Researcher: This site on ribosome-binding factor A, from an unclassified Candidatus Omnitrophota bacterium, mixes exposed hydrocarbon with long, positively charged side chains. How does a nanobody cover the first while accommodating the second?

The target sequence: MQGKRIERVATLVKHELGEALTKRLRDPRIGFVTVTEVKLSDDLKYAQVFYSVLGTDEEKQNTAKGLKKARGFLQHELAIALKLRLTPHLTFVLDSSLDQGMKIDRILKSIHEENTVEKQCLIP

The starting nanobody: QVQLQESGGGLVQAGGSLRLSCTASGRTFSIFEEGWFRQAPGKDREFVAAIIVRGGITDNAGSVKGRFTISRDNAKNTVYLQMNSLKPEDTAVYYCAAEENPRRLDYEDYEYWGQGTQVTVSS

Predicted complex (target, then binder):
């Protein structure tokens, strides 16, 4: 792990994509997205970009659509940052670990809200 | 091409601090990454720390983590290695290195090397 250039380059890619997604990309479909991990191929031709989205399933779907549309822009931004003539091809993968935590929280809140509604709206 | 010149080495007591400098000249705009390596007598050269010029991403060898800090002054084309809490086992010749190509996968595969500066830590 320590001392490997590919890992440092992956960290740079993660930071550059985070900056591009929050500060330069103007696509209303892209919600509150966080780049969680980047895995680079050894030749830097391919990058898997893991991301999470804070929000509903609809917001996640819209973000996925927005990221696909923005791929060219994001690849251009990376080519500049990495000083490469050829940019890595980006594949976006939804990181389910945060989503599972949020799903559990929604289930717990839904149960709590159902109990509250039942008490408020009890009809004989 | 790129030329690298280290400075700041010397003799220091254990527990002390020292700051190494590495000034780059030549085609410095092409540098992607710089690093520090060291070689003790009778041992292989080992990685110490690295910094990517853009974004300031750093990495340290486990043996020096928390004690050594790499940094860069982009205006001066100078990389520093701040060495704190020095131990006798840190005694070595320290080399600055620079790389233009992020596609070189091996972390010891740097294209340009300085001549080295001696650091001696007495007990």
């Amino acid at each position: 792990m320590q001392g490997k250039r590919i890992e440092r380059v992956a960290t740079l890619v993660k930071h550059e994509l985070g900056e591009a997604l929050t500060k330069r990309l103007r696509d209303p479909r892209i919600g509150f997205v966080t780049v969680t991990e980047v895995k680079l191929s050894d030749d830097l031709k391919y990058a898997q970009v893991f991301y999470s989205v804070l929000g509903t399933d609809e917001e996640k779907q819209n973000t996925a659509k927005g990221l696909k549309k923005a791929r060219g822009f994001l690849q251009h931004e990376l080519a500049i940052a990495l000083k490469l003539r050829l940019t890595p091809h980006l594949t976006f993968v939804l990181d389910s670990s945060l989503d599972q935590g949020m799903k559990i929280d929604r289930i717990l809140k839904s149960i709590h809200e159902e109990n509250t509604v039942e008490k408020q709206c009890l009809i004989p | 091409q790129v030329q690298l010149q280290e400075s700041g080495g010397g003799l220091v007591q254990a527990g002390g601090s020292l700051r190494l400098s590495c000034t780059a000249s030549g085609r410095t705009f092409s540098i992607f990454e710089e690093g520090w390596f060291r070689q003790a007598p009778g041992k292989d050269r080992e990685f110490v720390a690295a910094i990517i010029v853009r974004g300031g991403i750093t990495d340290n060898a486990g043996s020096v983590k928390g004690r050594f800090t790499i940094s860069r002054d982009n205006a001066k084309n100078t990389v520093y290695l701040q060495m704190n809490s020095l131990k006798p086992e840190d005694t070595a010749v320290y080399y600055c290195a620079a790389e233009e190509n992020p596609r070189r996968l091996d972390y010891e595969d740097y294209e340009y090397w300085g001549q080295g500066t001696q650091v001696t830590v007495s007990s």

Modeller: The structures and binding effects discussed here are all computed, not measured. Numbering runs sequentially along each chain, without an antibody scheme. Initially, the binder's F32, I52 and I57 cover a helical surface around the target's L12, while its E33 and D59 pair with the target's R8. CDR3 reaches toward the target's loops at L44 and L84.

Researcher: Each mutant is compared with the template, the best design so far. What about E99R with D109E, in CDR3? E99 lies against the target's R5, while D109 has no lasting contact.

Modeller: Predicted affinity decreases, and the mutant has no reliable placement on the target. An arginine beside R5 may be repelled, though D109E could also contribute.

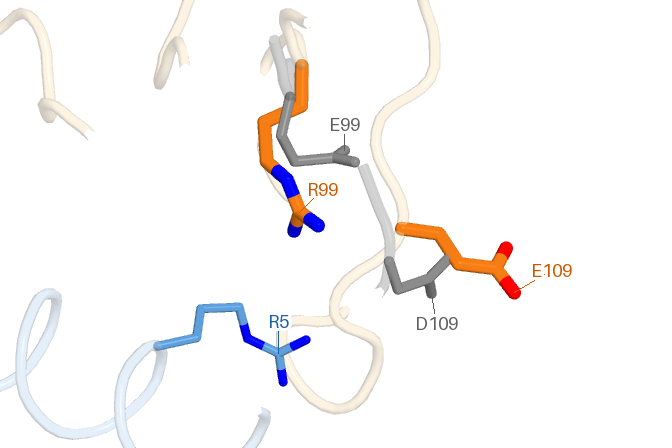
E99R and D109E with the target's R5; in close-ups, old side chains are gray, new ones orange and target residues blue. The close-ups each come from a single predicted structure, whose polar contacts are dashed; only those that persist from model to model count as bonds in the text.

Researcher: And R104Y with L105N? In CDR3, the backbone of R104 hydrogen-bonds to the target's R5, and L105 rests on its D42.

Modeller: The pair decreases predicted affinity and leaves the binding geometry uncertain. Tyrosine can make the same backbone bond, so the cause may be a changed loop shape or the loss of leucine's packing.

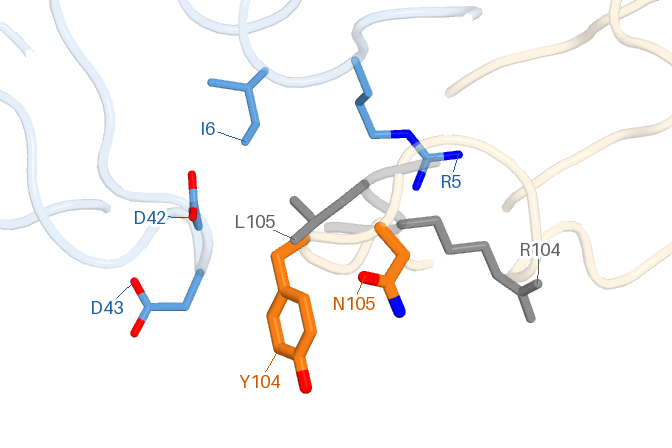
R104Y and L105N with the target's R5, I6, D42 and D43.

Researcher: What happens with F32T and I52E? F32 in CDR1 covers the target's V9, L12 and L82; I52 in CDR2 meets its R8 and L12.

Modeller: There is a large decrease in predicted affinity, with no dependable pose. Glutamate could in principle pair with R8, but both substitutions take hydrocarbon away from L12, probably leaving it poorly covered.

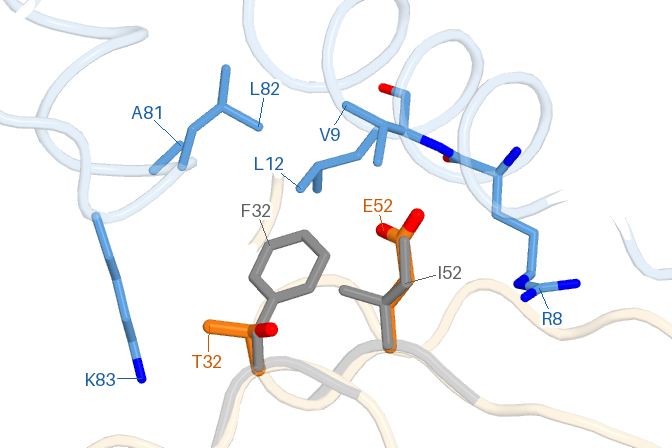
F32T and I52E, laid onto the template's pose, with the target's R8, V9, L12 and L82.

Researcher: Take F29Y with E33N, in CDR1. F29 hydrogen-bonds through its backbone to the target's K83, and E33 forms salt bridges with its R5 and R8.

Modeller: Predicted affinity decreases, and the complex is too uncertain to give contacts. Neutral asparagine cannot form salt bridges, a plausible cause, although the tyrosine's share is unknown.

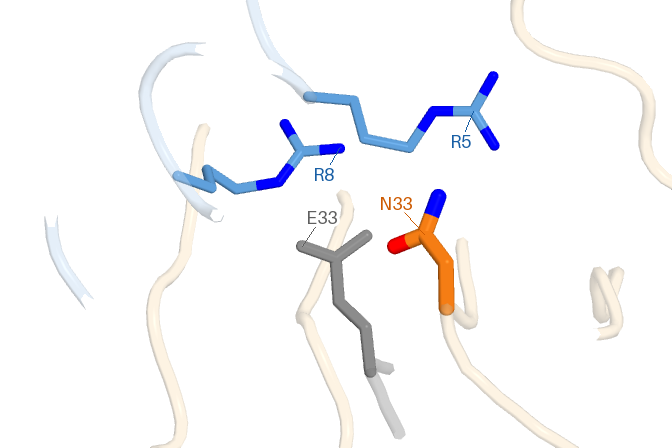
E33N with the target's R5 and R8.

Researcher: How about E99D with R103N? E99 borders the target's R5. R103, also in CDR3, lies along its L44 and L84 and hydrogen-bonds to the backbone of L86.

Modeller: Predicted affinity decreases sharply, and no convincing pose emerges. Both side chains become shorter, so they may fall short of their partners. Arginine offers a long hydrocarbon stem as well as a polar tip, and asparagine lacks that stem.

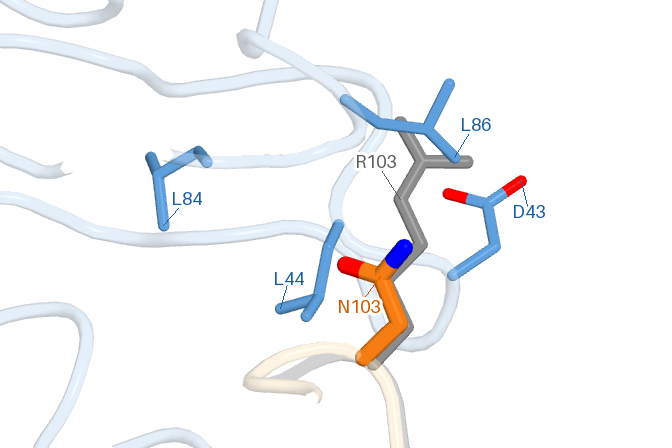
R103N with the target's D43, L44, L84 and L86.

Researcher: Consider E33D with Y110M. E33 pairs with the target's R5 and R8, which Y110 in CDR3 only brushes.

Modeller: This mutant shows a steep decrease in predicted affinity and cannot be placed reliably. Aspartate keeps the charge but is one carbon shorter, so reach may matter here. The methionine's effect cannot be separated out.

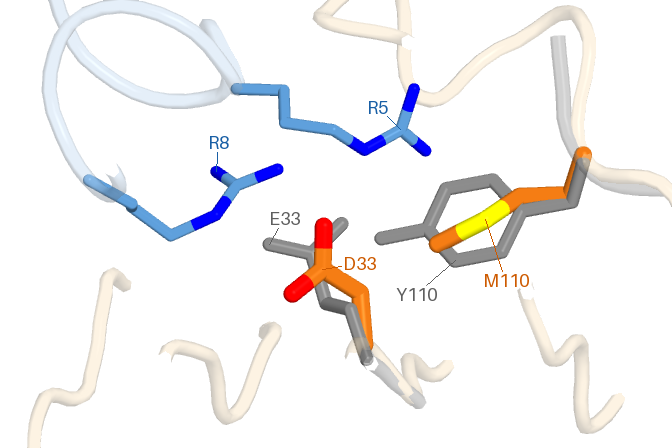
E33D and Y110M, laid onto the template's pose, with the target's R5 and R8.

Researcher: What does P102A do? That CDR3 proline sits against the target's L44.

Modeller: Predicted affinity increases, and this mutant becomes the template. A102 nestles against the target's V9 and L82, while the binder's N101 gains contact with K83 and its L105 with R5. In exchange, the binder's I31 loses a backbone bond to K83, and its R103 lets go of L44 and L86. Removing proline's ring probably lets the loop settle a small methyl group into the hydrophobic patch.

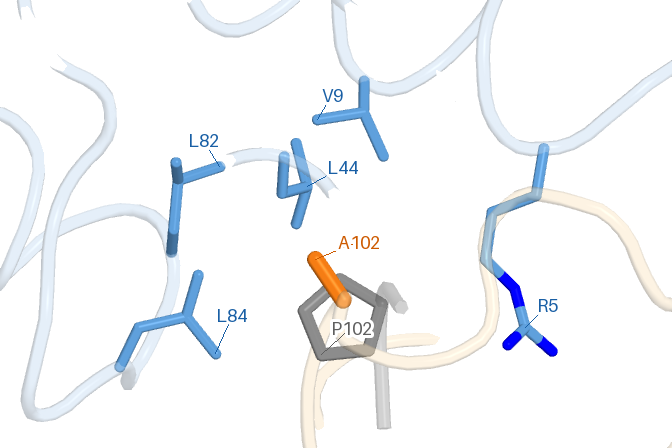
P102A with the target's R5, V9, L44, L82 and L84.

Researcher: Next is D106K with Y110L, in CDR3. D106 grazes the target's D42, and Y110 its R5 and R8.

Modeller: Predicted affinity is essentially unchanged, so the template stays. Neither new side chain holds a contact. The binder's Y107 picks up the target's Q2, while its F32 leaves V9 and its E99 and L105 leave R5. Both substituted positions seem peripheral, which may explain why even a charge reversal is tolerated.

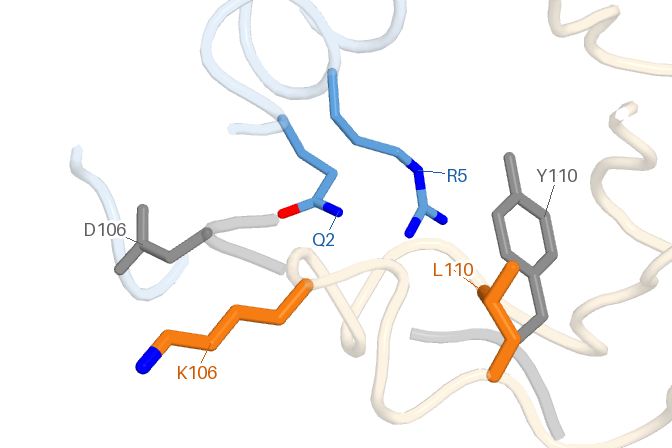
D106K and Y110L with the target's Q2 and R5, the old binder laid onto the new pose.

Researcher: What about E33L with R104N? E33 has its salt bridges to the target's R5 and R8, and R104 its backbone bond to R5.

Modeller: Predicted affinity decreases greatly, with no trustworthy pose. Leucine offers the arginines no countercharge. All three replacements of E33 accompany a decrease, suggesting that both length and charge matter, though each comes with another substitution.

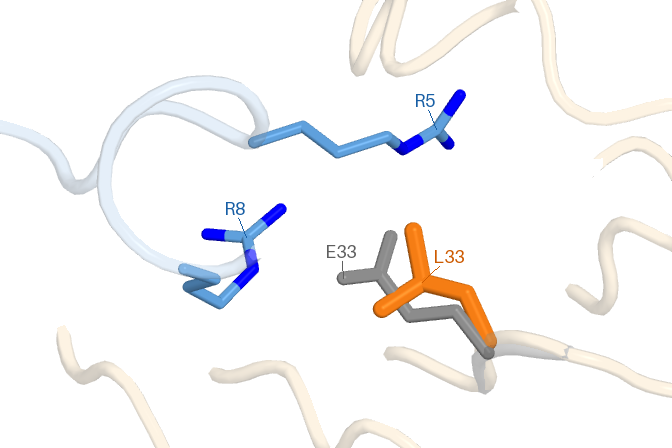
E33L, laid onto the template's pose, with the target's R5 and R8.

Researcher: And R103Y with D106R? R103 now leans on the target's L84, while D106 just skims its D42.

Modeller: A large decrease in predicted affinity follows, and the placement is unresolved. Since position 106 tolerates lysine in another mutant, suspicion falls more on the tyrosine, whose rigid ring may not fit where arginine can bend. The pairing leaves that unproven.

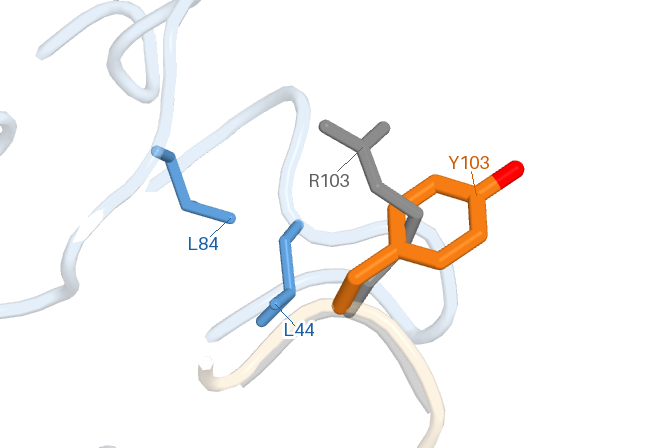
R103Y with the target's L44 and L84.

Researcher: How does I31V with F32G fare? In CDR1, I31 hardly reaches the target's K83, and F32 covers its V9, L12 and L82.

Modeller: Predicted affinity decreases steeply, without a settled pose. The valine is a modest change, whereas glycine removes the whole ring and loosens the backbone. As with threonine at 32, lost hydrophobic cover is the likely reason.

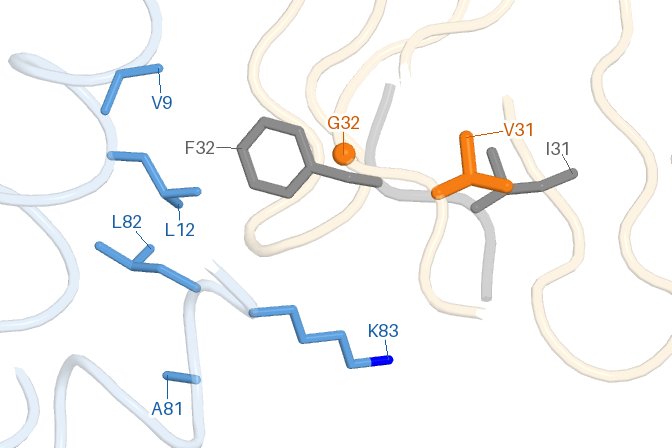
I31V and F32G with the target's V9, L12, A81, L82 and K83.

Researcher: Then I52Q with D106H? I52 contacts the target's R8, V9 and L12; D106 is at the fringe of its D42.

Modeller: The decrease in predicted affinity is large, and the model finds no firm arrangement. Glutamine, like glutamate earlier, puts a polar group over a hydrophobic surface. That suggests position 52 needs a nonpolar side chain, although neither case isolates it.

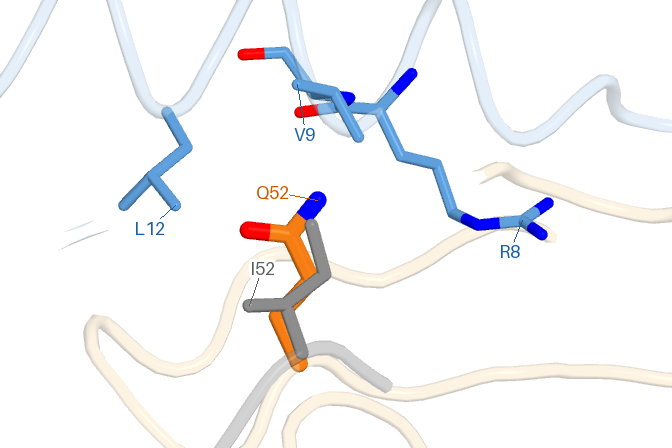
I52Q, laid onto the template's pose, with the target's R8, V9 and L12.

Researcher: What of F29S with S30D, in CDR1? F29 has its backbone bond to the target's K83, which S30 only grazes.

Modeller: Together they increase predicted affinity, and both enter the template. S29 keeps the bond, so the ring appears dispensable, and D30 remains marginal to K83. The binder's R103 loses contact with L84, and its R104 loses the bond to R5. These contacts don't explain the gain, though an acid near a basic surface may help at a distance.

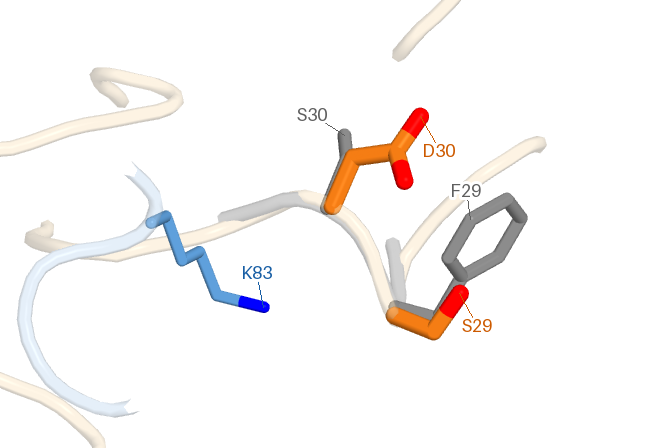
F29S and S30D with the target's K83.

Researcher: Suppose those positions change again, with S29Y and D30H. S29 bonds to the target's K83, and D30 lies at its edge.

Modeller: Here predicted affinity decreases. Both new residues make only glancing contact with K83, although the binder's framework F47 gains the target's Q2. Losing the backbone bond, the negative charge or both could account for it.

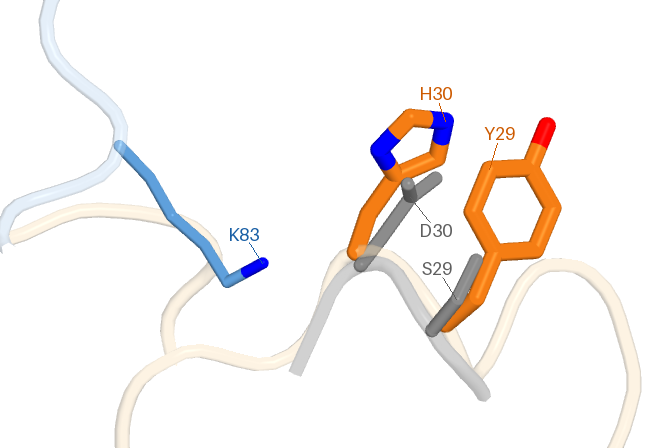
S29Y and D30H with the target's K83.

Researcher: What about R54N with I57V, in CDR2? R54 contacts the target's L12 and A81 and forms a salt bridge with E16, though it is also near the like-charged R24. I57 spans the target's R8, T11 and L12.

Modeller: The result is a decrease in predicted affinity. V57 keeps the same partners, while N54 has only a hydrogen bond to the backbone of A81. Elsewhere, the binder's I31, E33 and R103 regain contacts, but its N101 leaves K83 and L84 and its A102 leaves V9. Arginine's salt bridge and packing probably outweigh any repulsion from R24.

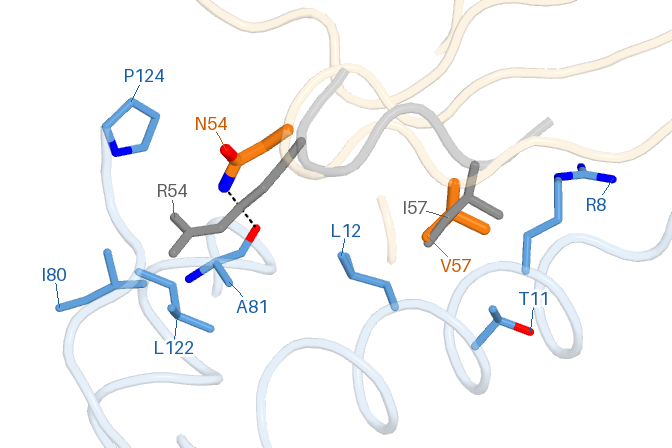
R54N and I57V with target residues including R8, T11, L12, I80 and A81.

Researcher: And R104S alone? In this template, R104 scarcely meets the target's R5.

Modeller: Predicted affinity decreases. S104 makes only faint contact with the target's D42 and L44, so the contacts offer little explanation. Arginine may support the shape of CDR3, which would also fit the tyrosine and asparagine results.

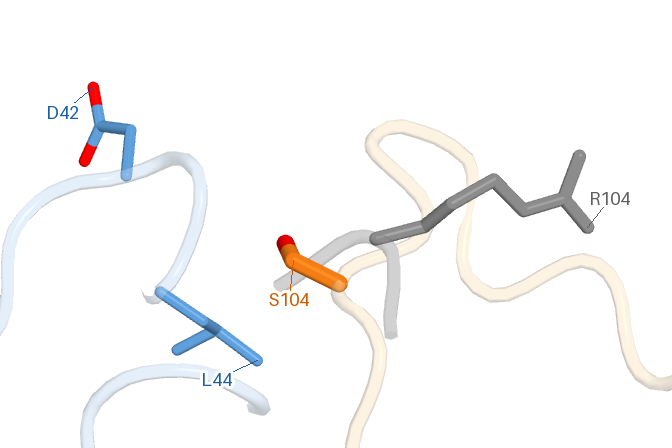
R104S with the target's D42 and L44.

Researcher: What happens with Y107Q and Y110K? In CDR3, Y107 lightly touches the target's R5, and Y110 its R8.

Modeller: Predicted affinity increases, and the template takes both substitutions. The pose shifts. Q107 hydrogen-bonds to the backbone of the target's K83 and R85 and lies against L84 and R85, while K110 has no persistent partner. The binder's E33 and F37 gain the target's M1, and F37 also gains Q2. The binder gives up F32's contact with V9 and the salt bridges from E33 to R5 and E108 to R8. Glutamine's amide plausibly suits the exposed loop backbone, but either substitution could drive the shift.

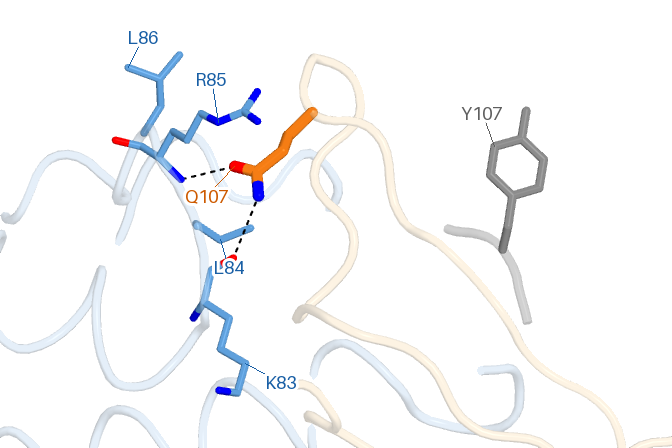
Y107Q with the target's K83, L84, R85 and L86, the old binder laid onto the new pose.

Researcher: Which design is best overall?

Modeller: That last one, carrying F29S, S30D, P102A, Y107Q and Y110K. Its predicted affinity is far higher than the start's, and its interface is modelled with confidence.

Its sequence: QVQLQESGGGLVQAGGSLRLSCTASGRTSDIFEEGWFRQAPGKDREFVAAIIVRGGITDNAGSVKGRFTISRDNAKNTVYLQMNSLKPEDTAVYYCAAEENARRLDQEDKEYWGQGTQVTVSS

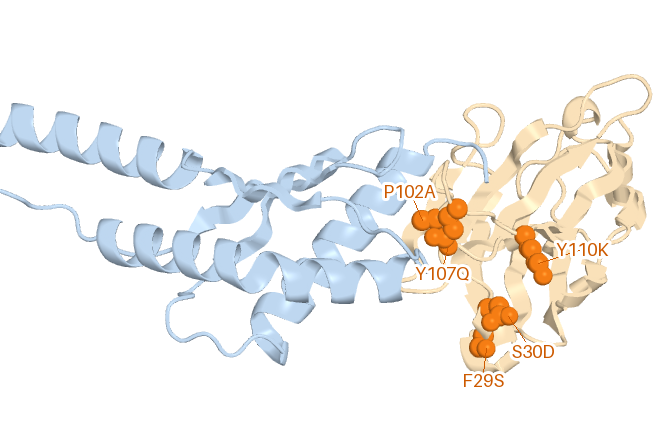
The final complex, with the target pale blue, the binder pale orange and side chains that differ from the start as orange spheres.

Researcher: So what does this target want from a binder?

Modeller: The predictions favor hydrophobic cover for the target's L12 from F32, I52 and I57, with a small A102 against its V9 and L82. Around that patch, they favor the binder's acidic E33 and D59 at the target's R8, and its long, basic R54 at E16. The target's loop from K83 to T87 takes hydrogen bonds from the binder's S29 backbone and the side chains of Q107 and R104, the latter also resting on L44 in the final pose.

They disfavor small or polar replacements at binder positions 32 and 52, shortening or neutralizing E33, proline at 102, and replacing R54, R103 or R104. Only the substitutions P102A and R104S stand alone, so the other preferences are inferred from pairs and from the modelled contacts.